# Designing a minibinder for a lasso peptide biosynthesis B2 protein

The target is the lasso peptide biosynthesis B2 protein from Thermoactinomycetaceae.

Target sequence: MGKFCSFLLSYWYLIYFYIEVRRKGLPAVVNIMKGKGQRKKRRWISEPFIVSGYQLACKMHFLNVECLERSLALYQLLSINSYESRFCIGIRYKPFLSHAWVESKIKTIDESDNRNKFHVFLTLPVEGVEDVEYRLSSNSI

Starting binder: PSYLEELLKKIEKFAKLIKRMKKSGKVSEDELLSSIQALFFAAQAISKAIDNGEIDDEELKKNPAIQKYSKKADKYYEKLEKIEQ

In silico complex, binder last:
Amino acid sequence: MGKFCSFLLSYWYLIYFYIEVRRKGLPAVVNIMKGKGQRKKRRWISEPFIVSGYQLACKMHFLNVECLERSLALYQLLSINSYESRFCIGIRYKPFLSHAWVESKIKTIDESDNRNKFHVFLTLPVEGVEDVEYRLSSNSI
Amino acid sequence: PSYLEELLKKIEKFAKLIKRMKKSGKVSEDELLSSIQALFFAAQAISKAIDNGEIDDEELKKNPAIQKYSKKADKYYEKLEKIEQ
């Protein structure tokens, strides 16, 4: 039951983020994710089922979902099940590549090593964007 | 043509936004996120074009405008990393 629920939720979130990013843009999506703050600490779906269902949904999806949609969907799925995680966006120049990923204690999905490969521009929780703006303004010469 | 010109425009807009933020601290989160989105998708389009063989990655690396903006972005990121620890 848990894997099936995770698959269906992941499949739906992939559609949702695929459409919403293209329709409303990243700022609107980020604001929605911020508005879904911490709820009661519940785990509706256990870790193995989250991972297996999510991975199956990505593999079988009819939309050409990219790392941005996949990472947003995973971040949302982990968040509603009270697993700590961080959504990140970064860019690298050698080779030139943009990437979105999730950092988690769940090692099978964790991509935190990307911090060493990419210049991170955004994190959710949104600490990265606001923190960077504040620090840059404070130390501006 | 495109992918390169589009990317250079997005990098320049992002650099101007960061410069404005340094100068006044009055860059809204929405403006920053919109600029990040534009840069993300432009970079993704270039990456896909390279993977498809539509453009040569080595030619892109040799482009002086790309190197210039890449160095600018690296400098801004280095400053931010020193602040963030």

All structures and mutation effects here come from computational prediction rather than measurement.

## Helix 2 and its flanking helices

Q: The binder's Phe14 rests on target Phe121, and its Phe40 nestles among target Cys67, Leu68, Ile89, Ser98, His99 and Ala100. Would you predict stronger or weaker binding with F14A/F40W?

A: Weaker, with no reliable binding mode. Alanine gives up an aromatic contact and tryptophan may crowd the pocket; either could be responsible.

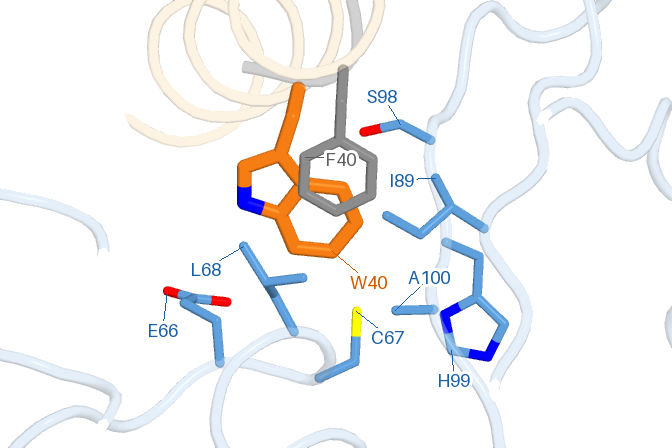
F40W near target Cys67, Leu68, Ile89 and His99, with the old side chain gray, the new one orange and target residues blue. The close-ups each come from a single predicted structure, whose polar contacts are dashed; the text goes by what most predictions agree on, which may be fewer bonds.

Q: Binder Gln37 and Gln44 hydrogen-bond to the target at Leu26 and Ser98, respectively. Is Q37W/Q44N predicted to be deleterious?

A: Yes, and the binder's placement becomes uncertain. Tryptophan probably cannot reproduce glutamine's bond to the Leu26 backbone, though the shorter asparagine may also matter.

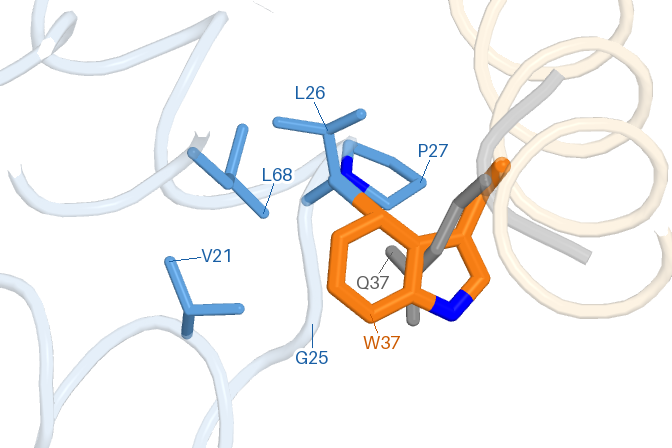
Q37W beside target Val21, Leu26, Pro27 and Leu68.

Q: Q37M/S70W replaces that same Gln37, plus binder Ser70, which touches target Tyr93. Would you expect a less stable complex?

A: Yes, it is likely destabilised, and no dependable structure emerges. Methionine lacks glutamine's amide, and tryptophan may be too bulky. The starting binder remains the working design.

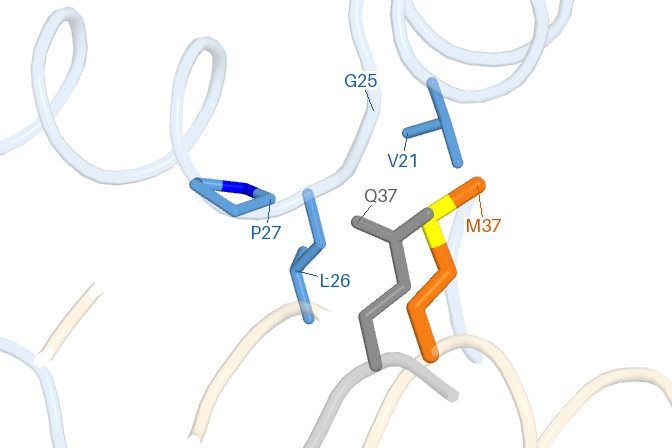
Q37M beside target Val21, Gly25, Leu26 and Pro27.

Q: Q37E/S47D changes Gln37 along with binder Ser47, which grazes target Phe96 and Leu97. Is the variant predicted to bind better?

A: Yes, and it becomes the working design. Glu37 keeps the backbone bond and adds contact with target Gly25; its carboxylate should suit a backbone NH. Asp47 lies near the like-charged target Glu66, and the binder shifts, losing its Lys48 salt bridge to that residue while Ile18 and Leu32 reach target Phe121. Neither mutation can be credited alone.

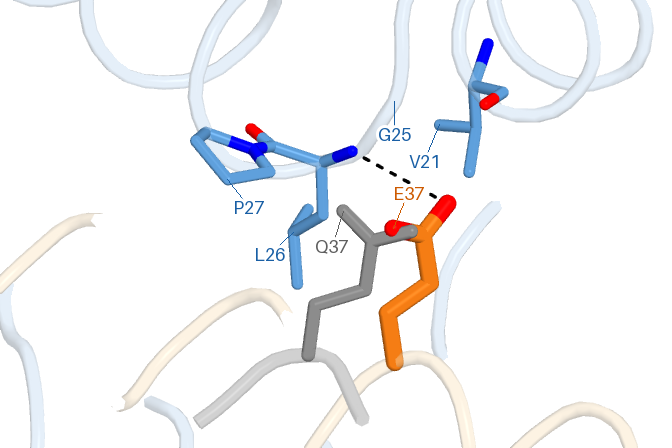
Q37E beside target Val21, Gly25, Leu26 and Pro27.

Q: Binder Ile36 contacts target Ile89 and Phe121, Lys48 brushes target Asn64, and Lys61 has no lasting partner. Does I36T/K48R/K61E make a stronger or weaker predicted binder?

A: Much weaker, without a trustworthy docking position. One plausible cause is threonine's hydroxyl landing in a hydrophobic patch.

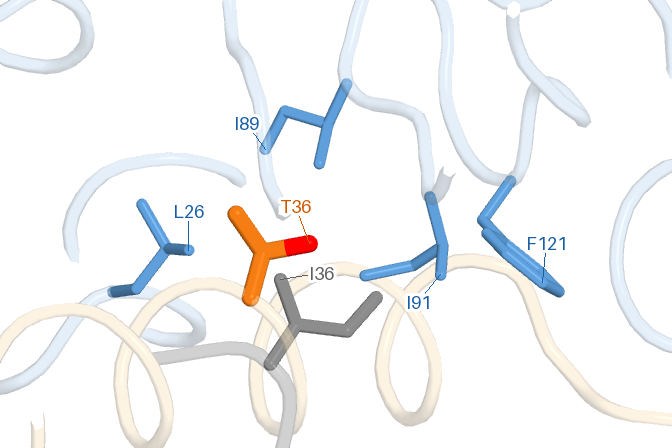
I36T, overlaid on the earlier pose, near target Leu26, Ile89, Ile91 and Phe121.

## Helix 1 and the contact at target Leu26

Q: Binder Met21 leans on target Leu136, while Lys82 makes no steady contact. Is M21I/K82S expected to harm binding?

A: Yes, severely, and the model cannot place the binder reliably. Both replacements favor helices less than the originals, but the contacts leave the cause open.

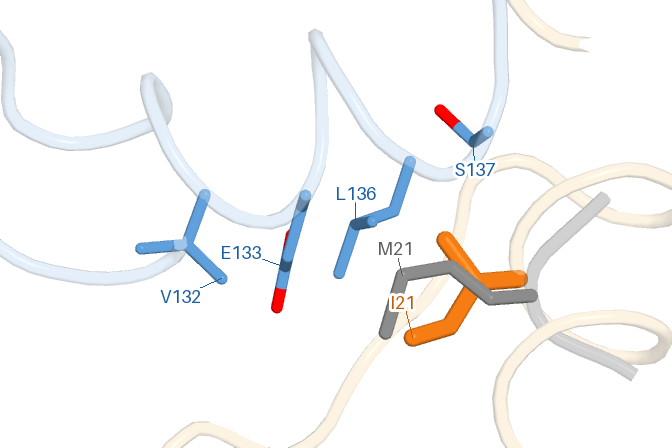
M21I, overlaid on the earlier pose, near target Val132, Glu133, Leu136 and Ser137.

Q: M21Q/E37M alters that same Met21 and binder Glu37, which bonds to the target's Leu26 backbone. Would you expect it to destabilise the complex?

A: Yes, greatly, leaving no convincing arrangement. Methionine again removes the polar tip at 37, while glutamine makes position 21 less hydrophobic.

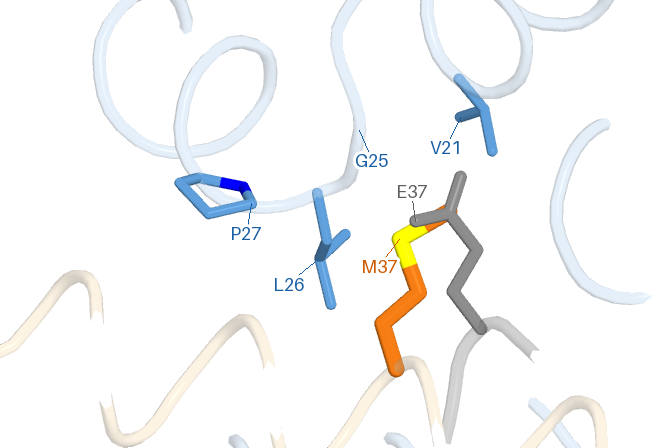
E37M beside target Val21, Gly25, Leu26 and Pro27.

Q: Binder Ile11 lies against target Phe96, and Glu37 against target Gly25 and Leu26. Does predicted binding improve with I11W/E37I?

A: No, it is far worse, and the docking is unresolved. Isoleucine's side chain cannot hydrogen-bond, and tryptophan may crowd Phe96. The working design still carries only Q37E/S47D.

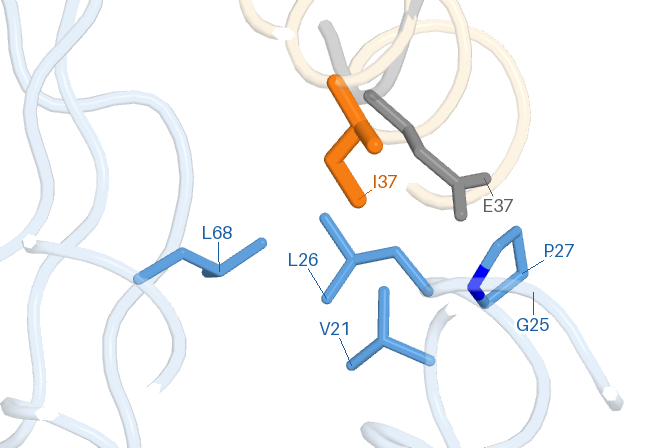
E37I, overlaid on the earlier pose, near target Val21, Leu26, Pro27 and Leu68.

## The core and rim along helix 2

Q: Binder Lys48 only skims target Asn64, and Tyr69 and Ser70 now have no steady partners. Would you predict stronger or weaker binding with K48R/Y69Q/S70Q?

A: Stronger, so all three mutations join the working design. Arg48 settles against Asn64, while neither glutamine engages the target. Arginine's broader tip may help, as may a steadier helix 4.

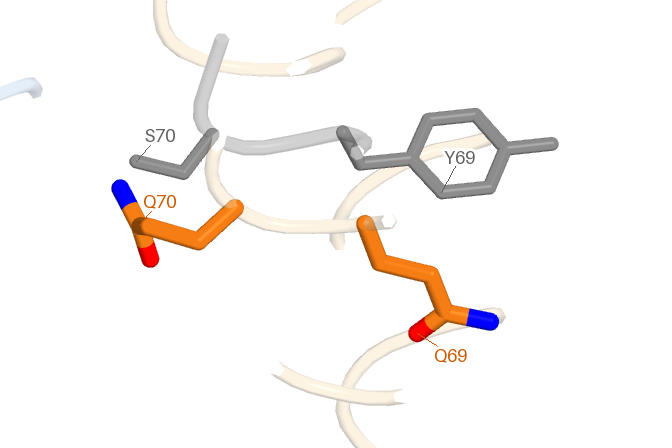
S70Q and Y69Q, with the old binder overlaid on the new pose and no target residue near enough to draw.

Q: Binder Ile36 touches target Ile89 and Phe121, and Arg48 touches target Asn64. Is I36V/R48I deleterious in the model?

A: Yes, strongly. Val36 keeps Phe121 but loses Ile89, and Ile48 still meets Asn64. Binder Phe14 and Leu33 lose target Phe121 and Leu122, respectively, though Met21 regains target Leu136. Valine may underfill the core, and isoleucine may suit the polar rim poorly.

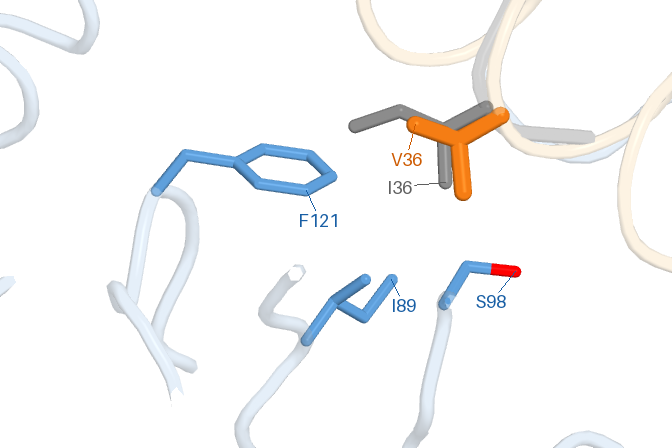
I36V near target Ile89, Ser98 and Phe121.

Q: Binder Leu39 meets target Phe96, Arg48 meets target Asn64, and Glu81 has no regular partner. Would you expect L39R/R48L/E81D to destabilise the complex?

A: Yes, substantially, and no credible pose is found. The variant puts charge at a hydrophobic contact and removes it from a polar one, both probably costly.

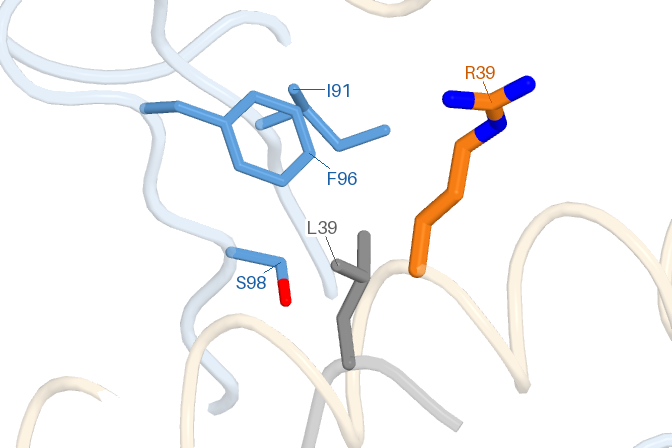
L39R near target Ile91, Phe96 and Ser98.

Q: Binder Phe40 fills the pocket around target Leu68, Phe41 touches target Val21 and Arg22, and Met21 now lacks steady contact. Is M21G/F40L/F41M predicted to bind better?

A: No, far worse, despite some new contacts elsewhere. Leu40 loses target Cys67, Ile89 and Ala100, and Met41 keeps only Arg22. The aromatic rings probably fill this surface better, and glycine may also loosen helix 1.

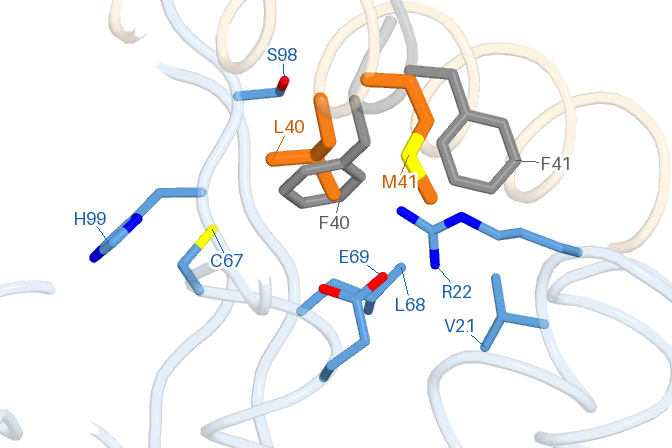
F40L and F41M near target Val21, Arg22, Cys67, Leu68 and His99.

Q: Binder Glu37 contacts target Gly25 and Leu26, while Glu84 has no steady partner. Does E37D/E84D give stronger or weaker predicted binding?

A: Weaker, so it is not kept. Asp37 retains the backbone bond and Asp84 reaches target Tyr93 and His119, but the binder shifts. Its Phe40 loses target Cys67, and its Phe41 loses target Val21 and Arg22. The shorter aspartate at 37 may pull the helix out of position.

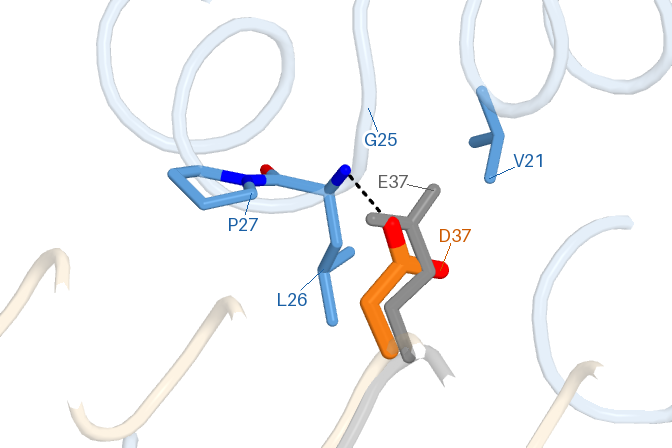
E37D beside target Val21, Gly25, Leu26 and Pro27.

## Around target Phe121 and Leu122

Q: Binder Leu32 rests against target Phe121, while Leu80 makes no lasting contact. Is L32K/L80A predicted to be deleterious?

A: No, it is highly advantageous and becomes the working design. Neither new residue steadily touches the target, but the binder sits differently, with helix 1 running along target Phe96, Tyr93, Phe121 and His119. Removing two leucines may let the helices repack, though the mutated residues' own contacts do not explain the gain.

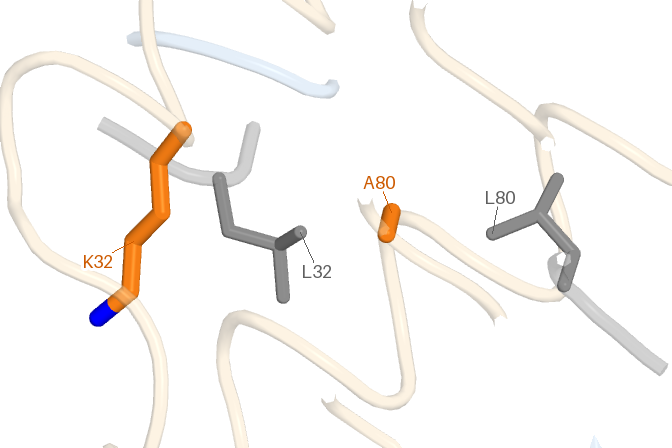
L32K and L80A, with the old binder overlaid on the new pose and no target residue near enough to draw.

Q: Binder Asp30 hydrogen-bonds to target Asn31, Ile36 now touches target Phe121 and Leu122, and Asp57 has no steady partner. Would you expect D30M/I36T/D57Q to destabilise the complex?

A: Yes, severely, with no reliable structure. Methionine probably forfeits the hydrogen bond, and threonine again makes a hydrophobic position smaller and more polar.

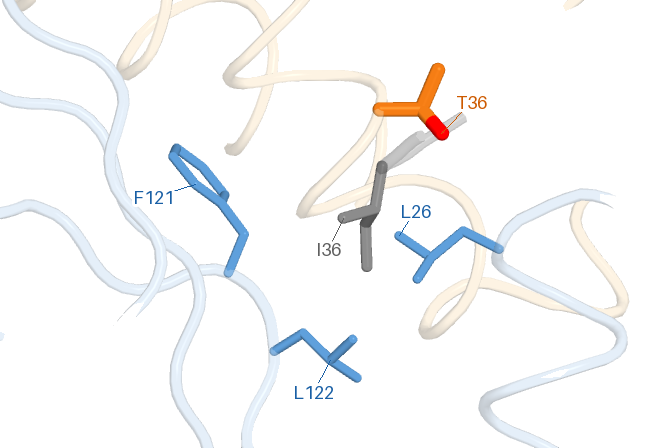
I36T, overlaid on the earlier pose, near target Leu26, Phe121 and Leu122.

Q: Binder Ile11 contacts target Phe96, and Leu33 sits among target Pro27, Val30 and Leu122. Does predicted binding improve with I11E/L33I?

A: No, it is much worse, and the placement is uncertain. Glutamate would put charge against an aromatic ring, and isoleucine's branching may fit less well than leucine's.

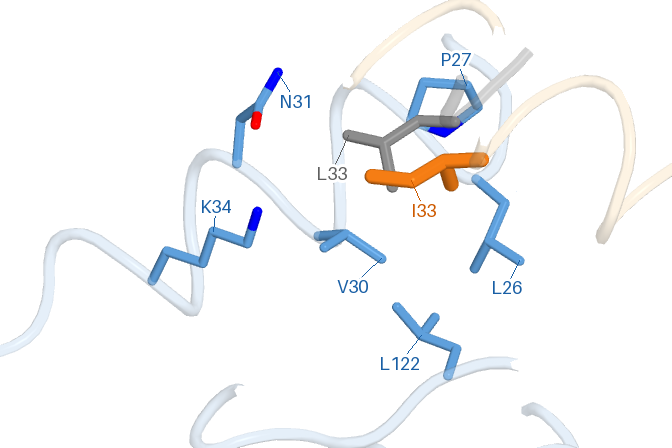
L33I near target Leu26, Pro27, Val30 and Leu122.

## What the target wants

The best design carries L32K/Q37E/S47D/K48R/Y69Q/S70Q/L80A. It is predicted to bind far better than the starting binder, with a confidently modelled interface.

Final binder: PSYLEELLKKIEKFAKLIKRMKKSGKVSEDEKLSSIEALFFAAQAIDRAIDNGEIDDEELKKNPAIQKQQKKADKYYEKAEKIEQ

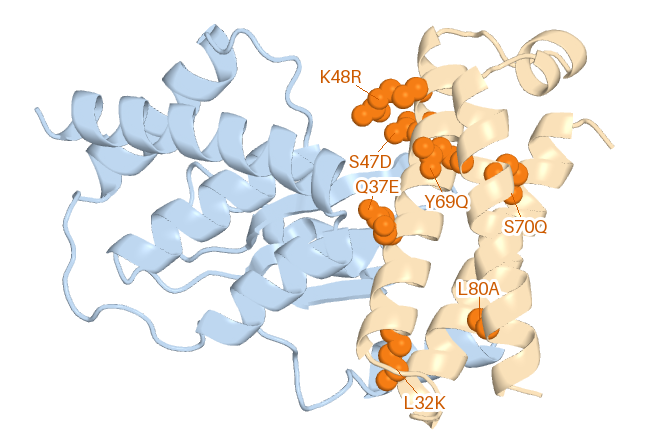
The whole final complex, with the target pale blue, the binder pale orange and changed side chains as orange spheres.

Because mutations always came in groups, preferences at single positions are inferences. The predictions favor a hydrophobic face on binder helix 2: Leu33 against target Pro27, Val30 and Leu122, Ile36 and Leu39 against target Phe121, and Phe40 and Phe41 at target Leu68. Binder Leu8, Ile11, Ile46 and Ile50 gather around target Phe96.

Around that core, they favor polar side chains with the right reach. Binder Glu37 bonds to the target's Leu26 backbone, Gln44 and Arg48 engage target Glu66, and Glu29 and Asp30 pair with target Lys34 and Asn31. Binder Lys19 and Lys22 bond to target His119 and the Phe121 backbone.

The predictions disfavor charge at binder positions 11 and 39, smaller residues at 36, resizing Phe40, nonpolar or shortened side chains at 37, and aliphatic residues at 48. Positions outside the core also deserve attention, since lysine at 32 with alanine at 80 accompanies the favored pose without either steadily touching the target.